Reading a minibinder's interface with a plant F-box protein

A phenylalanine on one of the target's helices offers its ring to several binder helices at once. The target is an F-box domain-containing protein from Brassicaceae, and the binder is a helical minibinder of 88 residues. Nothing here was measured in a laboratory: structures and outcomes alike are computed.

Target sequence: MASSSSPPSVNWAELPAELISLILIRLTTVEILNNAQKVCRSWRLVCKQPSMFRKIDMRNNGTVGYFKDKMCRHAVDLSEGGLVEISMEHYGDDRLLSYIAERSSNLRRLRLAMTHPLTSKGFVNAVMKFPLLEDLEIFHGYPGFDLKTIGQSCPLLKTLKLNRPFLTSPVKYDDEALAIAETMPNLRHLELFGNRLTNSGLNAILDNCLHLEHLDIRRCFNIHLVRDLEKRCSERIRDFKRPDDSTADSSYHVTSDTDSSEEDDDFCSDDSDDNAYYLLE

Starting binder: KKKTREERLAELKRLKKKVSKSYYDYEYLIKRFGNSPATKKQAKKVRKQLRKLAKLYSKEVAKKLKGKSLDERMDIVADANWELEQRQ

Predicted structure:
């Protein structure tokens, strides 16, 4: 029990870098860049180590924000090519995705949820630069991806989630299912929530994705599970969600931005130029 | 009539949310409908909001917006926000 006069008031600046790292690895990217690096010099040094930026995730920030773009770019730079996983929710566009793709060839997990609108070309060109990609998740993203090119470029894909909760079902469209069947035989986890595939597309997937353990086809209203098809799915798939199954347990909850701005200048009635105090001096 | 730093930071937070949403809506409109009348109206809204937001950072930031495209204005303001967050 050799201790200073106040051992509970630990001097955080004196912790070995290894212990600081163990603490910091539990923090979000936002907490590292905006909070932890400001504690003291030794914490700032550990916060800038590339190992702190193997994963970038700013979920639960609570804001829809282009302003996360700059922080994301800084984290990508600090990763020094070591980025393995990134989740972009409510931010990200073609430019940011291209920036990541040029700098992160070791990426294994990419999640895009409610990003700014992406072009099909911009998305595919970026994903082609992730040859080690194992997990691709897109929620409410651009419809109509060239999945054949993606599957050919990312031969290690094991998880694909293409969730489109807002599409209606009358149009039949099997091109995505056929591309998955042709190019992604090693998938273990597939989510096609709200997809327009038919029984034909589903059978192609089952014929070619022989390792599939999880399949979610909720709201795929062009699929009719009768006779042999129901049996194929239930016998082959350990975790199977059917077209009409409840969506109450959806793994993704979209926070509607109910504070969307109206065209209204009322909040700008202050005496701006006469009493301006600038936040940047 | 002088606002405290805390009050200005709260106003900054509100304006950042509004600009972010309005810019998202602009990008949706331009991509879906091109430079339609609705898109032009939304672009004006975003430009007005960006001027108000830039003034909170500094007069220099507000001056930099002059003559810039909407995307460039967003980048300028995002850079200012990043600088502010690094100081706090």
């Amino acid at each position: 029990m050799a201790s200073s006069s106040s051992p509970p008031s630990v001097n955080w600046a004196e912790l070995p870098a290894e212990l600081i790292s163990l603490i910091l690895i539990r923090l979000t990217t936002v907490e590292i860049l905006n909070n932890a690096q400001k504690v003291c010099r030794s914490w700032r040094l550990v916060c800038k180590q590339p190992s702190m930026f193997r994963k970038i995730d700013m979920r639960n920030n609570g804001t829809v924000g282009y302003f996360k773009d700059k922080m994301c770019r800084h984290a990508v730079d600090l990763s020094e090519g070591g980025l393995v996983e990134i989740s972009m929710e409510h931010y990200g566009d073609d430019r940011l995705l291209s920036y990541i793709a040029e700098r992160s060839s070791n990426l294994r997990r990419l999640r895009l949820a409610m990003t700014h609108p992406l072009t099909s070309k911009g998305f595919v060109n970026a994903v082609m630069k992730f040859p080690l990609l194992e997990d691709l998740e897109i929620f409410h993203g651009y419809p109509g991806f060239d999945l054949k090119t993606i599957g050919q470029s990312c031969p290690l894909l094991k998880t694909l989630k293409l969730n489109r909760p807002f599409l209606t079902s009358p149009v039949k469209y099997d091109d995505e299912a056929l591309a998955i069947a042709e190019t992604m035989p090693n998938l273990r986890h597939l989510e096609l929530f709200g997809n327009r595939l038919t029984n034909s597309g589903l059978n192609a997937i089952l014929d070619n994705c022989l390792h599939l353990e999880h399949l979610d086809i909720r709201r795929c209203f062009n699929i009719h599970l009768v006779r042999d098809l129901e049996k194929r799915c239930s016998e082959r798939i350990r975790d199977f969600k059917r077209p009409d199954d409840s969506t109450a347990d959806s793994s993704y909850h979209v926070t509607s931005d109910t504070d969307s701005s109206e065209e209204d200048d009322d909040f700008c009635s202050d005496d701006s130029d006469d009493n301006a105090y600038y936040l940047l001096e | 009539k002088k606002k405290t730093r805390e009050e200005r930071l709260a106003e900054l937070k509100r304006l950042k949310k509004k600009v972010s949403k309005s810019y998202y809506d602009y990008e949706y409109l331009i991509k879906r409908f091109g430079n339609s009348p609705a898109t032009k109206k939304q672009a004006k809204k975003v430009r007005k909001q960006l001027r108000k937001l830039a003034k909170l950072y500094s007069k220099e930031v507000a001056k930099k917006l002059k003559g810039k495209s909407l995307d460039e204005r967003m980048d300028i303001v995002a850079d200012a926000n990043w600088e502010l967050e690094q100081r706090q």

That phenylalanine is the target's Phe67, beside Tyr66. Binder helix 4 lies across this aromatic pair, helix 1 reaches the target loop around His116, and the target's tail brings Leu279 and Leu280 against the binder. Every edit is to the binder, and each mutant is compared with the working design, meaning the best so far.

Might the Glu27→Phe + Lys31→Phe mutant be expected to bind the target more poorly?

Prediction: No; binding should be similar. In helix 1, Glu27 hydrogen-bonds to target His116, and Lys31 to the backbone of target Pro117. In a shifted pose, Phe27 rests on the target's Thr115, His116 and Pro117, and Phe31 on its His140 and Tyr142. New packing may roughly repay the lost hydrogen bonds. Neither edit is kept.

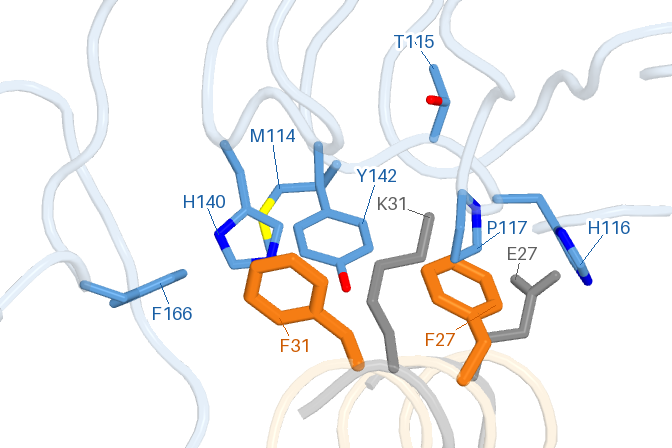
Glu27→Phe + Lys31→Phe, with the old binder laid onto the new pose, old side chains gray, new ones orange, and target residues including His116, Pro117, His140 and Tyr142 blue. Only one of the repeated predictions is pictured each time, with dashes for its possible hydrogen bonds; the text counts only contacts that most of the models share.

How would Lys16→Phe + Lys45→Tyr change the binder's engagement with the target?

Prediction: It should weaken engagement greatly. Binder Lys16, in helix 1, lies against target Phe67, while Lys45, in helix 2, has no lasting partner. The mutant cannot be placed reliably, so contacts cannot show which aromatic replacement does the harm. Both are dropped.

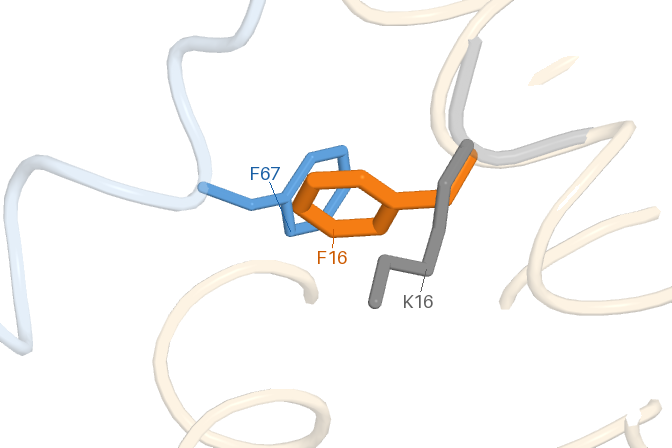
Lys16→Phe beside target Phe67, with the mutant laid onto the earlier pose.

Is Tyr24→Phe + Glu85→Trp likely to hurt the interaction?

Prediction: No, it should help. In helix 1, Tyr24 only grazes the target loop, whereas Phe24, without the hydroxyl, settles against its Met114 and Thr115. In helix 4, Glu85 makes a backbone hydrogen bond to target Lys38; Trp85 instead covers target Leu33 and Met71 and hydrogen-bonds to Asn34. An indole, with a broad nonpolar face and an NH donor, plausibly suits this mixed patch. Binder Ala78 also gains contact with target Phe67, while binder Lys31 loses its hydrogen bond. Neither edit can be credited alone, and both enter the working design.

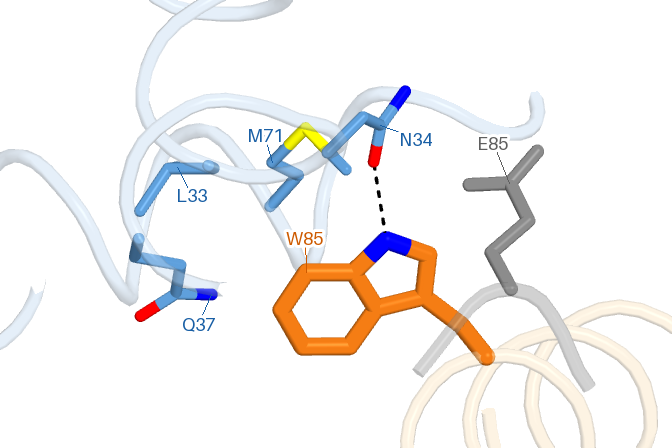
Glu85→Trp with target Leu33, Asn34, Gln37 and Met71.

What is the binding outcome of Lys45→Asp?

Prediction: A large reduction is expected. Neither side chain holds a steady target contact from helix 2, yet the pose moves, parting binder Lys16 from target Val64 and binder Ala78 from target Phe67. One possible reason is that a positive charge here suits the nearby acidic stretch of the target's tail, which aspartate would repel. Lys45 stays.

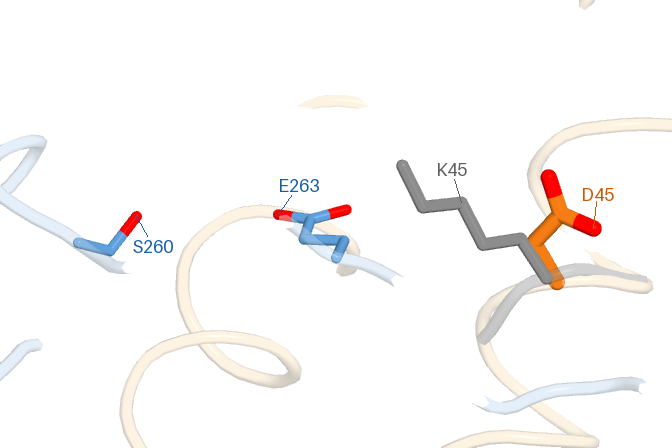
Lys45→Asp with target Ser260 and Glu263.

True or false: does Lys18→Ala make a weaker binder?

Prediction: False; its computed binding barely shifts. Lys18, in helix 1, touches target Glu263, which alanine does not reach. The contacts of binder Lys16 with target Val64 and binder Ala78 with target Phe67 also disappear, suggesting that their loss alone does not explain the previous result. The working design is unchanged.

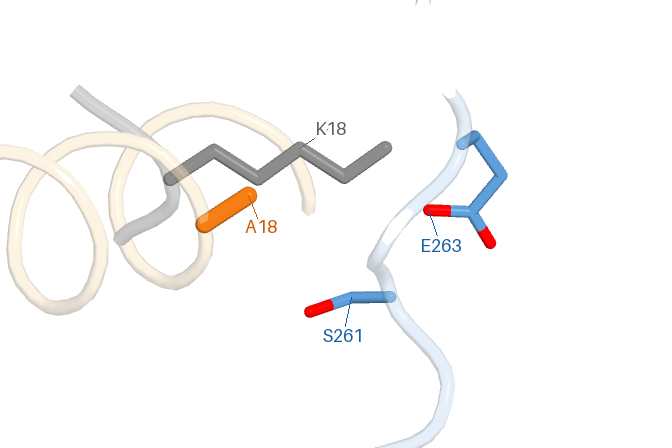
Lys18→Ala with target Ser261 and Glu263.

Might the Phe24→Leu + Lys48→Phe mutant be expected to bind more poorly?

Prediction: Yes, poorer binding is expected. The pose changes, and position 24 leaves target Met114 and Thr115 for Val64 and His90. In helix 2, Lys48 skims target Asp266, while Phe48 lies against Asp264, an unpromising partner for a nonpolar ring. Binder Tyr28 gains target Phe166, but the losses include the hydrogen bond from binder Asp75 to target Tyr66. Either edit could be responsible, and neither is kept.

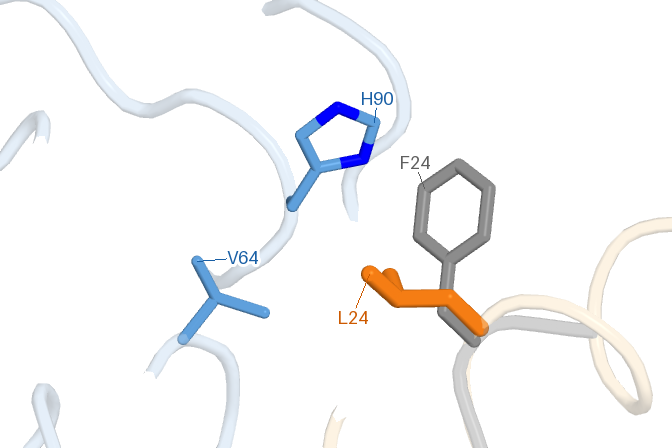
Phe24→Leu with target Val64 and His90, the old binder laid onto the new pose.

How would Lys16→Leu change engagement with the target?

Prediction: It should weaken engagement. Binder Lys16 spans target Val64 and Phe67, while leucine meets only Phe67. Around that ring, binder Val19 gains contact and Asn81 loses it; elsewhere, binder Arg5 gains a hydrogen bond to the backbone of target Leu279. Lysine's long, flexible chain and charged tip may suit this spot better than a purely hydrophobic group. Lys16 stays.

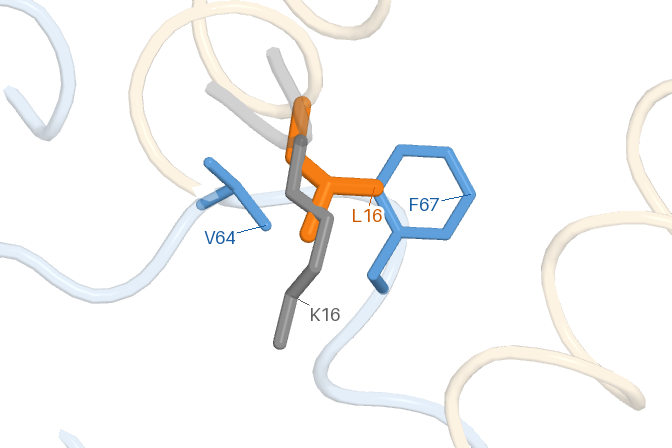
Lys16→Leu with target Val64 and Phe67.

Is Glu83→His likely to hurt the interaction?

Prediction: Yes, it likely hurts a great deal. Both side chains rest on target Leu280 from helix 4, and binder Lys17 even gains a salt bridge to target Asp257. The contacts do not explain the drop, though glutamate's reach and charge may matter. The edit is discarded.

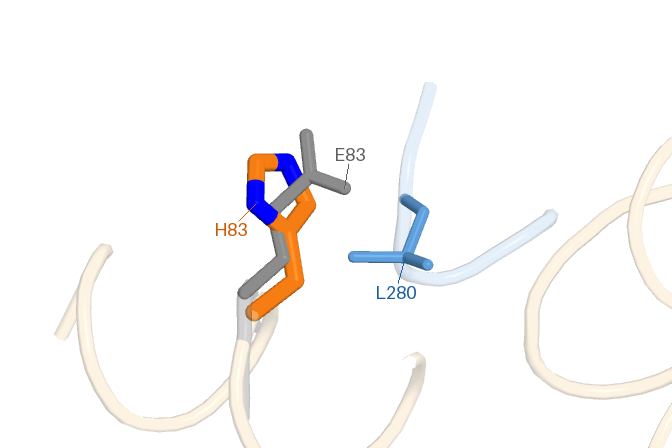
Glu83→His beside target Leu280.

What is the binding outcome of Asp71→Gln?

Prediction: An improvement is expected. Asp71, in helix 4, has no consistent target partner, whereas Gln71 just reaches target Tyr66 and Arg95. The longer, neutral amide may fit better beside binder Asp75, which already engages those residues, although such light contact is thin evidence. Gln71 joins the working design.

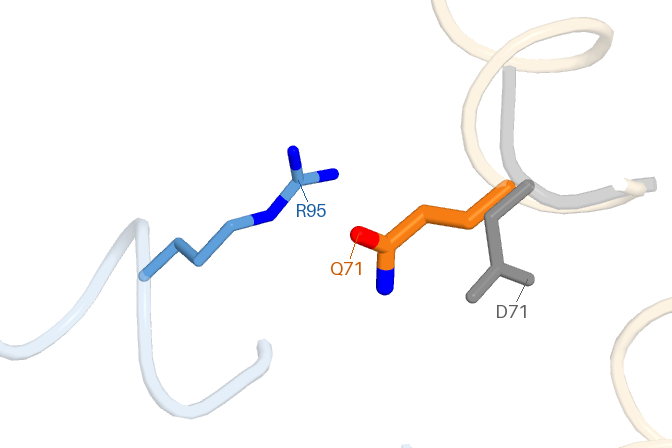
Asp71→Gln beside target Arg95.

True or false: does Lys16→His + Glu83→Asp make a weaker binder?

Prediction: True, it should become much weaker. Binder His16 gives up lysine's contact with target Phe67 and only brushes Val64. Binder Asp83 retains the negative charge and the contact with target Leu280, but on a shorter chain. Lost reach at either position could contribute. Both edits are dropped.

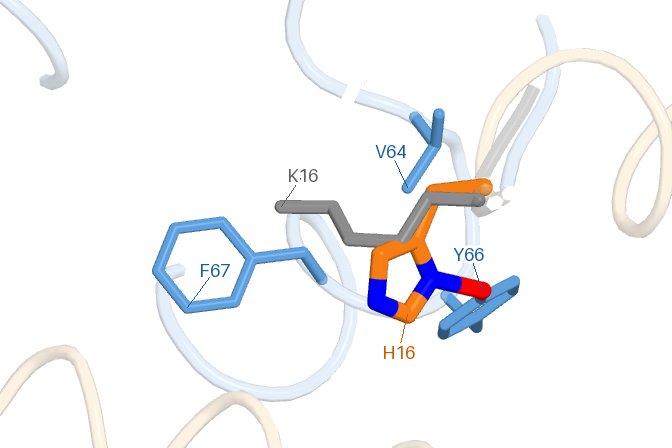
Lys16→His with target Val64, Tyr66 and Phe67.

Might the Leu9→Met + Asp79→Phe mutant be expected to bind more poorly?

Prediction: Yes, far poorer binding is expected. Leu9, in helix 1, nestles against target Leu279, and Asp79, in helix 4, forms a salt bridge with target Lys70. The mutant has no dependable pose. Phenylalanine cannot preserve that charge pair, a plausible cause, but methionine may contribute too. Neither is kept.

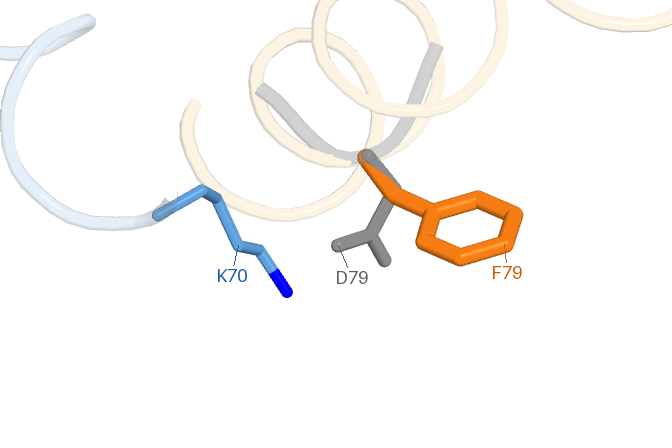
Asp79→Phe beside target Lys70, with the mutant laid onto the earlier pose.

How would Lys16→Val + Gln88→Arg change engagement with the target?

Prediction: It should weaken engagement. Binder Val16 still meets target Phe67, which binder Met74 now touches too. At the binder's end, Arg88 only skims target Lys38, as glutamine does. These contacts give no clear cause; valine's poor helix propensity and arginine's charge near a lysine are both candidates. The working design stands.

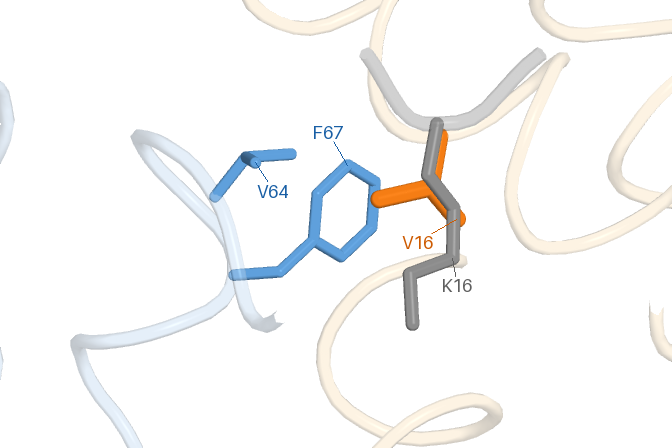
Lys16→Val with target Val64 and Phe67.

Is Lys45→Gln + Leu56→Pro likely to hurt the interaction?

Prediction: Yes, it likely hurts severely. Leu56, in helix 2, shares a backbone-to-backbone hydrogen bond with target Leu279. Proline lacks a backbone NH and distorts helices, so it could upset that pairing, while Gln45 removes a positive charge that has no fixed partner. With no trustworthy pose for the mutant, both explanations remain guesses. Neither edit is kept.

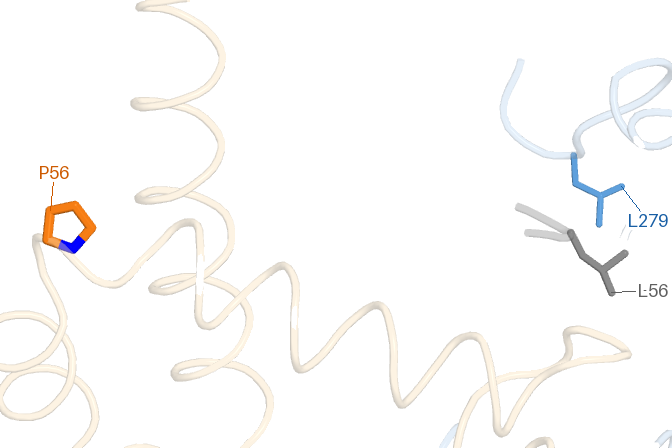
Leu56→Pro beside target Leu279, with the mutant laid onto the earlier pose.

What is the binding outcome of Lys16→Pro + Ser58→Thr?

Prediction: A large reduction is expected. Binder Lys16 leans on target Phe67, and Ser58, in a binder loop, lightly touches target Tyr278. The mutant's placement is too uncertain to read. Proline may kink helix 1, though its effect cannot be separated from threonine's. Both are discarded.

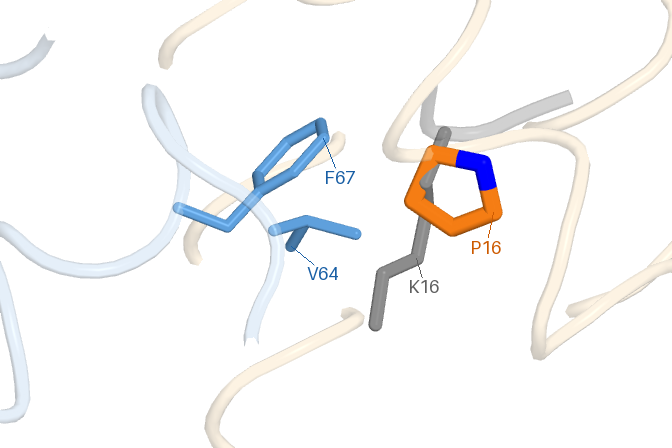
Lys16→Pro with target Val64 and Phe67, the mutant laid onto the earlier pose.

True or false: does Tyr23→Phe + Glu27→Asn make a weaker binder?

Prediction: False, it should become stronger. In helix 1, Phe23 keeps tyrosine's packing against target Tyr66 and His116, and Asn27 keeps the hydrogen bond to target His116 and the contact with Pro117. The hydroxyl and the negative charge therefore seem dispensable. Binder Phe24 picks up contact with target Thr115, and binder Met74 with target Phe67, although binder Glu60 approaches the like-charged target Glu281. A snugger fit may explain the gain, which belongs to the pair. Both are kept.

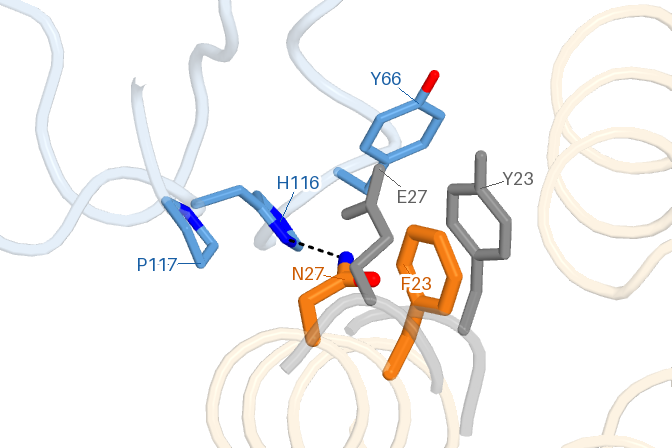
Tyr23→Phe + Glu27→Asn with target Tyr66, His116 and Pro117.

The best design overall carries Tyr23→Phe + Tyr24→Phe + Glu27→Asn + Asp71→Gln + Glu85→Trp. It is predicted to bind far better than the start, with a confidently modelled interface.

Final binder: KKKTREERLAELKRLKKKVSKSFFDYNYLIKRFGNSPATKKQAKKVRKQLRKLAKLYSKEVAKKLKGKSLQERMDIVADANWELWQRQ

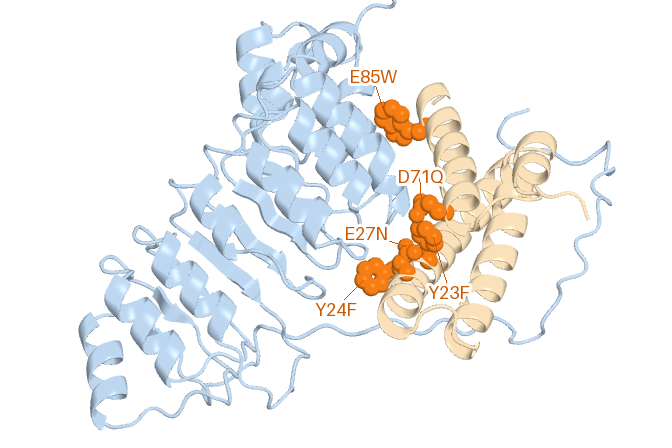
The final complex, with the target pale blue, the binder pale orange and side chains that differ from the start as orange spheres.

The predictions favor a binder that surrounds target Phe67, here with Lys16, Val19, Leu53, Met74, Val77 and Asn81. Beside it, helix 4 supplies polar partners: Gln71 and Asp75 hydrogen-bond to target Tyr66, while Asp75 and Asp79 pair with target Arg95 and Lys70, respectively. Large aromatics follow, with binder Trp82 on target Lys70, Met71 and His74, and binder Trp85 on target Leu33 and Met71. At the target's His116 loop, the favored combination is phenylalanine at binder positions 23 and 24 with a neutral hydrogen-bonding amide at 27. The target's tail leucines are held by binder Leu9, Leu12 and Leu84 and by the backbone at 56 and 57.

The predictions also favor keeping binder Lys16, Lys45 and Glu83, since every mutant that replaces one fares worse. On the less direct evidence of paired edits, they disfavor proline in the interface helices, leucine at 24, and giving up the salt bridge at 79.